# Side-chain replacements in a minibinder against a C-type lysozyme inhibitor domain

The site on the target, a C-type lysozyme inhibitor domain-containing protein, posed a mixed chemical problem. A binder had to cover a loop of mostly small residues with exposed backbone, along with strands where hydrophobic side chains lay among charges of both signs. All structures and binding outcomes reported here were computed, and none came from an assay.

Target sequence: MKNCLMVAAALLTLSGCGLMSHSDPQQIETLHYTCGTMPLTVKLDNPQQQVSLILDGKPLTLKQQVAASGTRYSDGNYVFWSKGDGAFIERNDKIIIDDCQLQSGR

Starting binder sequence: SLLVLKILIESIMSEIRHLARKDPKGKHEKEMKRVLAKAKRTAETSDDAEELKAAIRALIKFKRKLAKYVYPDKNNPDYLSIMSEANKAENYLN

Predicted structure:
Amino acid sequence: MKNCLMVAAALLTLSGCGLMSHSDPQQIETLHYTCGTMPLTVKLDNPQQQVSLILDGKPLTLKQQVAASGTRYSDGNYVFWSKGDGAFIERNDKIIIDDCQLQSGR
Amino acid sequence: SLLVLKILIESIMSEIRHLARKDPKGKHEKEMKRVLAKAKRTAETSDDAEELKAAIRALIKFKRKLAKYVYPDKNNPDYLSIMSEANKAENYLN
């Protein structure tokens, strides 16, 4: 009864579908911020003009909007705003996370 | 486009809230709340492009006032950036 190898081979075949490789996954960037002492990881998807992040266990997807300065993403409740290496987050017109600094890739 | 003007109002309001946090004494907080509340009402209730543009000009005027208070050194790069961005936003309205 050694059917585990056959299942592993089938899973590898499914992994080889390659549908994700038709997009350009190299345009999705992972950005590492430190906001005061809190780490914040932001996934920037330029082709879809959006960012994804998790705040306090809650996954967020924010779409890019026009902005007077910097780059602004929102879902109507949350805003992720960045300019240069700096960023902040608002919820319902209040800053809830501030002093975010993009960390150098090490 | 009225939607673009309303989104610009929201964007400048976010920038003003962020700039105001750099003033720990909160000298302009009461005026800020009044200016932001008026701009928010205008963005929510107006379909008049000139009224929306006037709201944007009022926000820019207050942002300049606040920046002059927060940054006493007018050679500060952050001050210069704010003033340049304010000029670009005003030119878009013209």

The 94-residue minibinder met the target mainly through helix 1, with further contacts from helices 2 and 4. Each trial made one replacement in the incumbent, the best binder up to that point.

## 1. S14D

The binder with S14D was predicted to be a far weaker hit than the starting design, which remained the incumbent. In helix 1, S14 had formed a hydrogen bond to target E90. The variant had no reliable pose, plausibly because a small hydroxyl gave way to a larger, negative group beside that carboxylate.

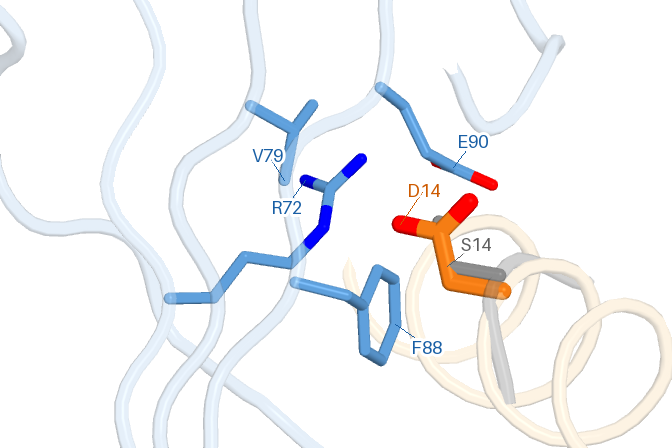
S14D laid onto the earlier pose, with the old side chain gray, the new one orange, and target R72, V79, F88 and E90 blue. Each close-up shows one of several predicted models, with close polar atoms joined by dashes; a bond that most other predictions lack is treated as absent in the text.

## 2. D73K

The binder bearing D73K greatly underperformed the incumbent in the predictions. Neither aspartate nor lysine at this binder loop position kept steady contact with the target, so the contacts did not explain the loss.

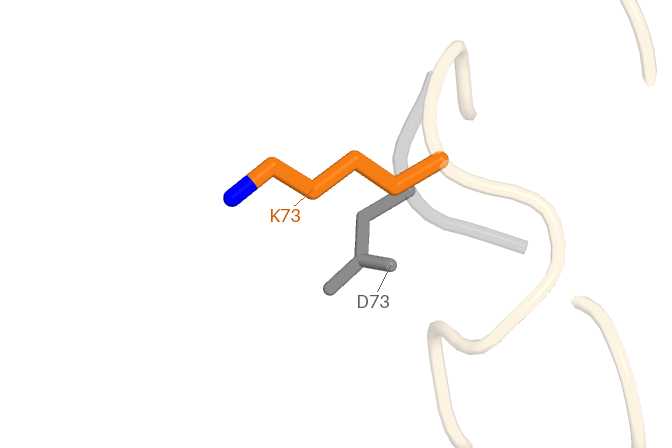
D73K, with no target residue near enough to be drawn.

## 3. E10F

With E10F, the design ranked far below the incumbent in predicted binding. E10, in helix 1, had sat near the like charge of target D93, whereas phenylalanine only grazed target R72. Elsewhere, binder I12 lost its packing with target A68, binder E15 its hydrogen bond to the target S69 backbone, and binder S81 its bond to target K83. An aromatic ring in these charged surroundings may have shifted the binder's seating.

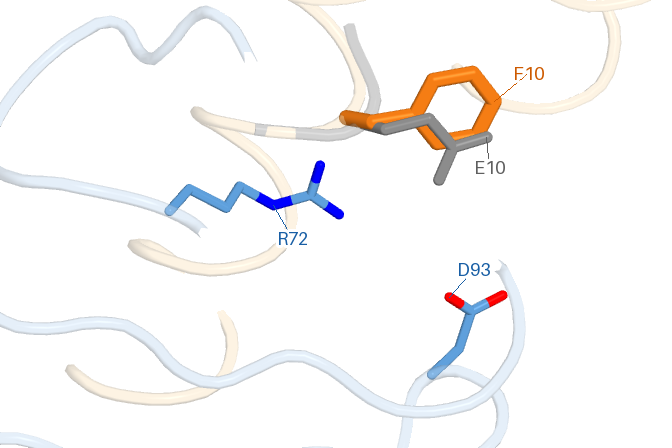
E10F with target R72 and D93.

## 4. E15Y

Compared with the incumbent, E15Y was predicted to reduce affinity sharply. From helix 1, E15 had made hydrogen bonds to the backbone and side chain of target S69. The variant could not be placed with confidence, suggesting that a bulky phenol could not stand in for a carboxylate as the acceptor at this loop.

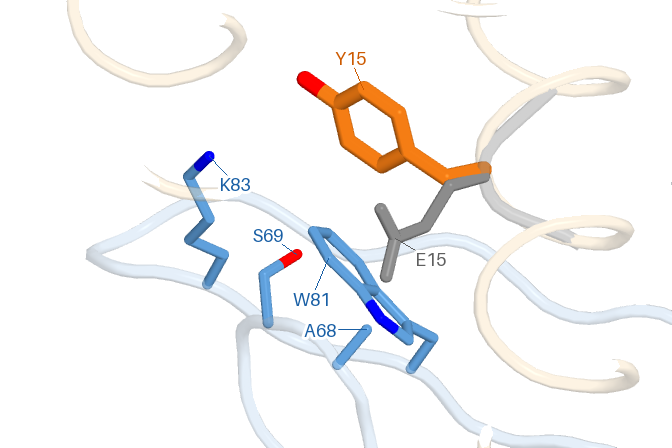
E15Y laid onto the earlier pose, with target A68, S69, W81 and K83.

## 5. I12L

The binder with I12L was a stronger predicted hit than the incumbent and took its place. Like isoleucine, leucine at this helix 1 position rested against target A68, and binder S14 gained packing with target F88. Leucine branches farther from the backbone and generally suits helices better, which may have let the helix settle more closely.

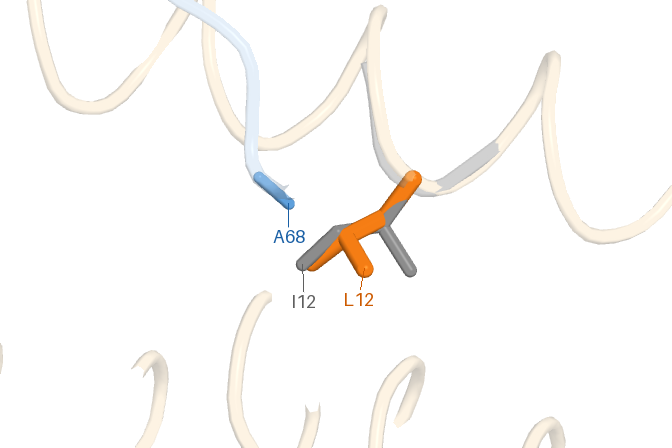
I12L with target A68.

## 6. E85F

The binder bearing E85F was predicted to fall far short of the incumbent. E85, in helix 4, had packed against and hydrogen-bonded to target S69 while forming a salt bridge with target K83. No dependable pose emerged with phenylalanine, whose side chain can supply neither the charge nor the hydrogen bond.

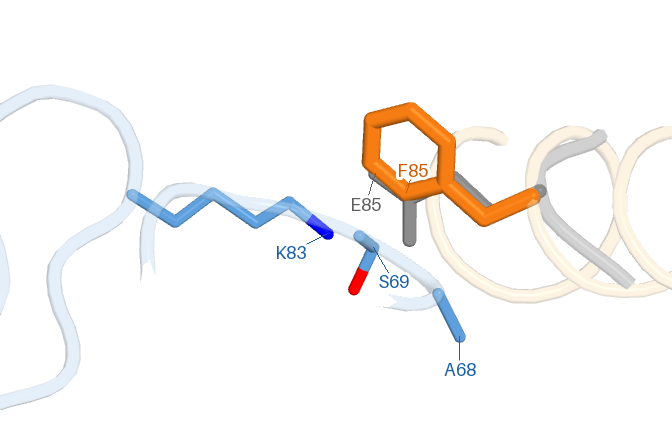
E85F laid onto the earlier pose, with target A68, S69 and K83.

## 7. E85D

With E85D, the design ranked above the incumbent in predicted binding, and the replacement was carried forward with I12L. Aspartate kept the salt bridge to target K83 and the packing with target S69, although the hydrogen bond to that serine disappeared. The charge thus appeared to matter more than that bond, and a shorter, less flexible side chain may have presented it at lower cost.

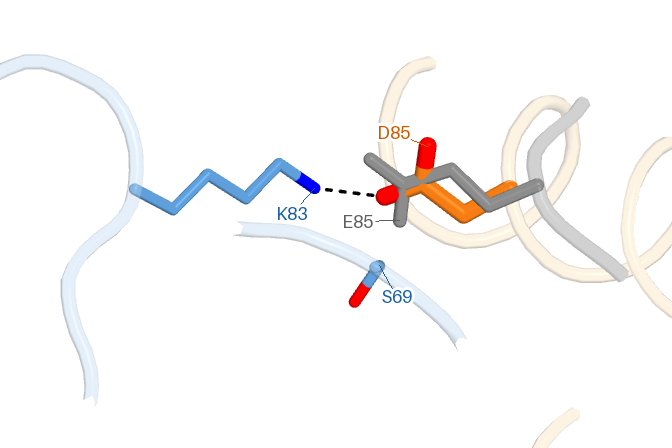
E85D with target S69 and K83.

## 8. S14H

Relative to the incumbent, S14H was predicted to lower affinity greatly. Binder S14 had lain against target F88 while hydrogen-bonding to target E90, and the variant's placement was uncertain. Histidine can also donate a hydrogen bond, so its size and shape were the likelier difficulty.

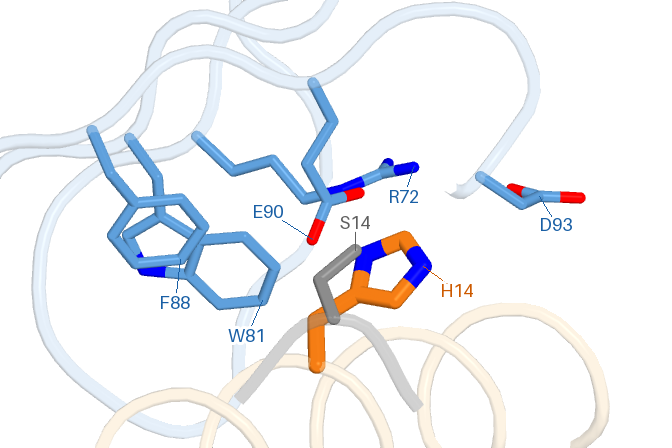
S14H with target R72, W81, F88, E90 and D93.

## 9. S81Q

The binder with S81Q was computed to be a much weaker hit than the incumbent. In helix 4, the hydrogen bond from S81 to target K83 gave way to packing alone. Binder L8 also lost contact with target A67, as did binder S14 with target F88. The longer glutamine may have overshot its partner and disturbed the fit of helix 1.

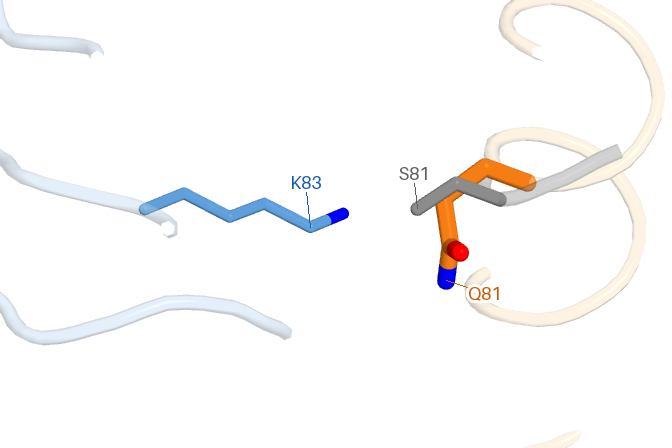
S81Q with target K83.

## 10. K63E

The binder bearing K63E trailed the incumbent by a wide margin in the predictions. K63, in helix 3, had only brushed target S69, and glutamate made no persistent contact. So slight a contact did not account for the loss, although the charge reversal might have acted over a longer range.

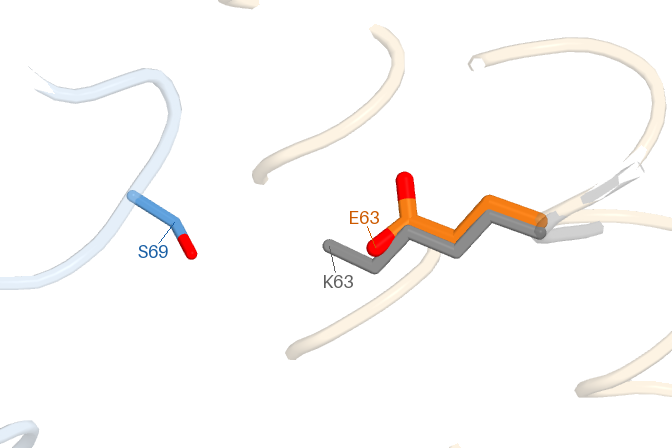
K63E with target S69.

## 11. D85Y

With D85Y, the design fell far below the incumbent in modelled binding. Binder D85 had paired with target K83 and packed against target S69, whereas the variant yielded no trustworthy pose. Tyrosine fared as phenylalanine had, suggesting that a hydroxyl on the ring could not make up for the missing charge.

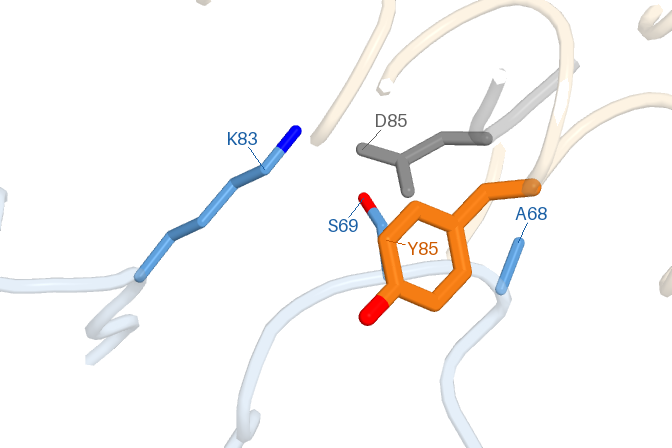
D85Y with target A68, S69 and K83.

## 12. R17M

R17M was predicted to leave affinity far lower than the incumbent's. From helix 1, R17 had formed salt bridges with target E90 and D93, also packing against the latter and hydrogen-bonding to its backbone. The variant could not be positioned reliably. Methionine offers a long, flexible chain but lacks the charge and hydrogen-bond donors that this acidic patch probably required.

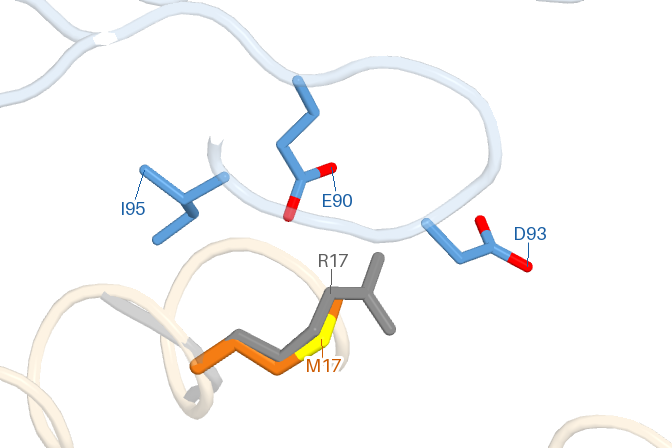
R17M laid onto the earlier pose, with target E90, D93 and I95.

## 13. H18E

The binder with H18E was a weaker predicted hit than the incumbent. H18, in helix 1, had packed against target F88 and I95 and hydrogen-bonded to target D98. Glutamate retained only the F88 contact and brought a negative charge near target D98 and D99. Lost contacts and repulsion probably both contributed.

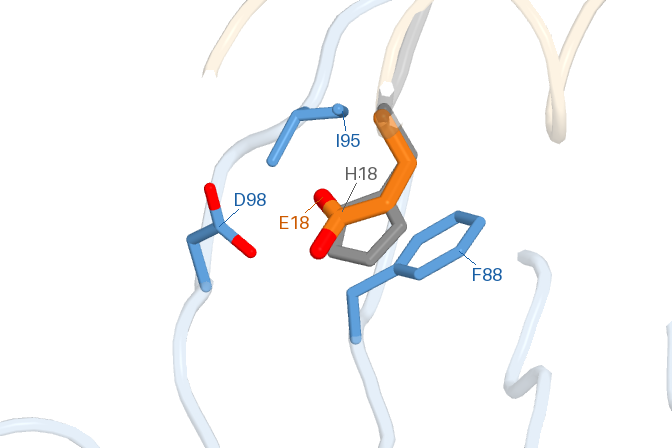
H18E with target F88, I95 and D98.

## 14. S14I

The binder bearing S14I was predicted to perform far worse than the incumbent. Isoleucine touched target R72, V79, W81, F88 and E90 but gave up serine's hydrogen bond to E90. Binder E10 traded its proximity to target D93 for a salt bridge with target R72, and binder S11 gained packing with target W81. Meanwhile, binder I7 and L8 lost contact with target Q65 and A67, respectively.

Broader packing evidently did not compensate, perhaps because a nonpolar group now covered a carboxylate. Together with S14D and S14H, this pointed to a need for a small hydroxyl side chain.

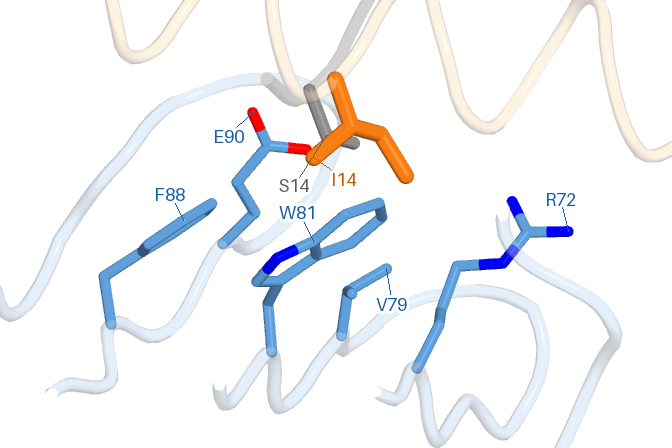
S14I with target R72, V79, W81, F88 and E90.

## 15. D85M

With D85M, the design stood far below the incumbent in predicted binding. Where aspartate had engaged target S69 and K83, methionine gave no credible pose. Since a flexible neutral chain fared poorly just as the aromatic rings had, the missing negative charge was the simplest shared explanation.

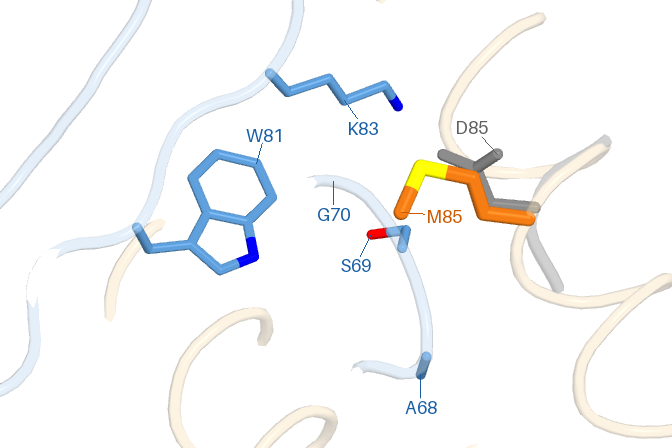
D85M laid onto the earlier pose, with target A68, S69, G70, W81 and K83.

## 16. E15N

Against the incumbent, E15N was predicted to cause a large drop in affinity. Binder E15 had hydrogen-bonded to target S69 and, in this incumbent, also rested on target W81. The variant's pose was unresolved. Asparagine is polar but shorter and neutral, so this trial and E15Y suggested that glutamate's reach, its charge or both mattered.

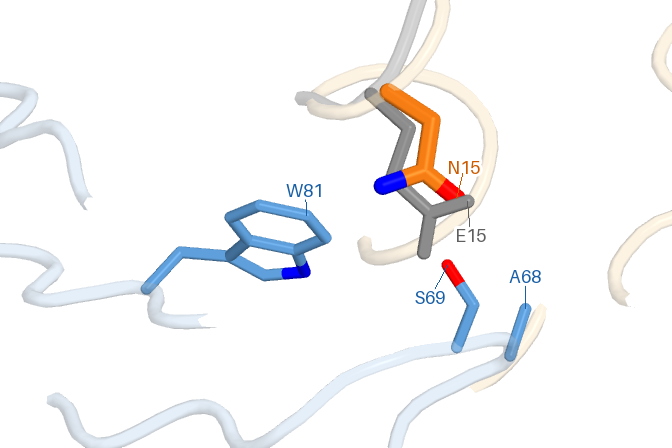
E15N laid onto the earlier pose, with target A68, S69 and W81.

## 17. I7Q

The binder with I7Q was predicted to be a stronger hit than the incumbent and succeeded it. In helix 1, glutamine kept the packing with target Q65 and exchanged packing on target V66 for a hydrogen bond to its backbone. Binder V4 took up contact with target V66 and binder E15 gained packing with target S69, while binder L8 lost contact with target A67. The amide may have helped by satisfying exposed loop backbone while neighboring residues covered the valine.

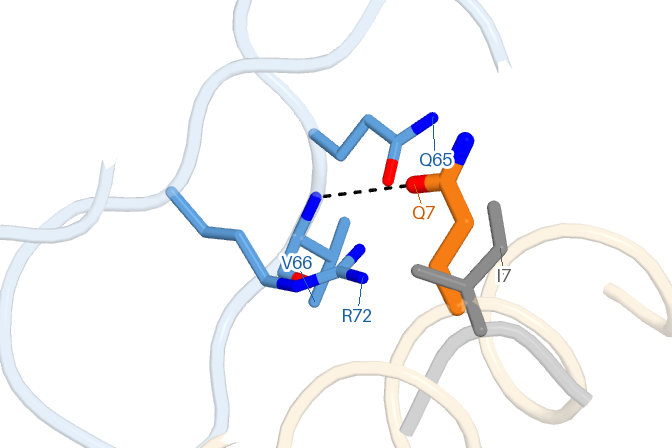
I7Q with target Q65, V66 and R72.

## 18. E10R

The binder bearing E10R performed about like the incumbent in the predictions, and the replacement was not kept. Arginine removed the like-charge pairing with target D93 and made only glancing contact with target R72. Relieving that repulsion brought no evident net benefit, and the contrast with E10F suggested that polarity mattered more here than the sign of the charge.

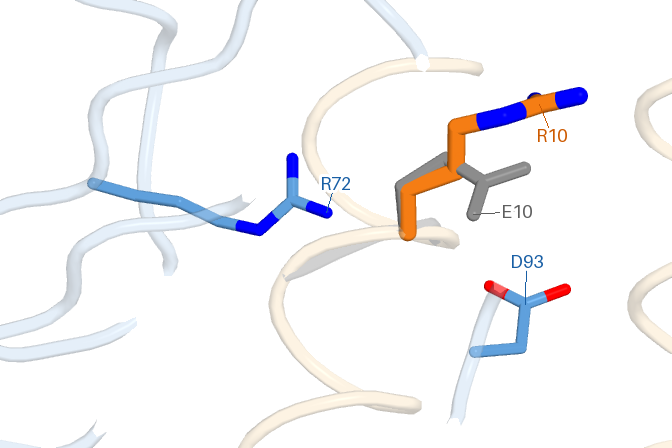
E10R with target R72 and D93.

## The final design and the target's preferences

The best design carried I7Q, I12L and E85D. It ranked far above the start in predicted binding, and its interface was modelled with confidence.

Final binder sequence: SLLVLKQLIESLMSEIRHLARKDPKGKHEKEMKRVLAKAKRTAETSDDAEELKAAIRALIKFKRKLAKYVYPDKNNPDYLSIMSDANKAENYLN

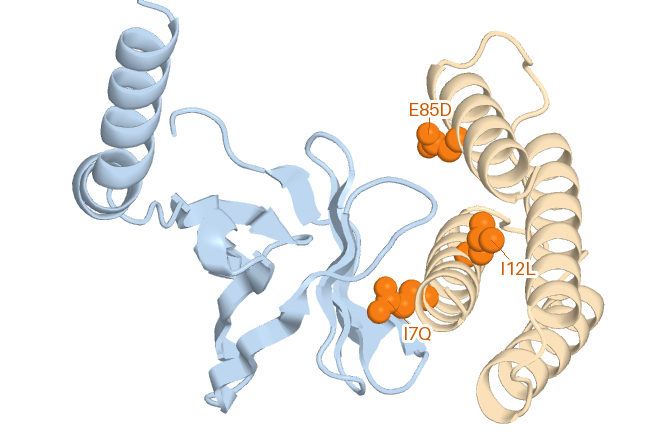
The whole final complex, with the target pale blue, the binder pale orange, and side chains that differ from the start as orange spheres.

The predictions favored closely matched polar side chains along binder helix 1. Position 14 suited serine, which in the final model hydrogen-bonded to target R72 and E90 and lay against target F88. Position 15 suited glutamate, reaching target S69, and position 17 suited arginine, bridging target E90 and D93. Histidine at 18 combined packing with a hydrogen bond to target D98. In helix 4, target K83 was best served by serine at 81 and an acid at 85, with aspartate ahead of glutamate.

Along the target loop from Q65 to A68, the predictions favored glutamine at binder position 7 and leucine at 12. Binder V4, L8 and S11 also lined this loop, while binder R21 and K40 formed salt bridges with target D98 and D93, respectively, but none of these positions was varied.

The predictions disfavored larger side chains at binder positions 14 and 81, neutral ones at 15, 17 and 85, an acid at 18 and an aromatic ring at 10. They also argued against reversing the charge of binder K63 or D73, even though those residues had little or no contact with the target.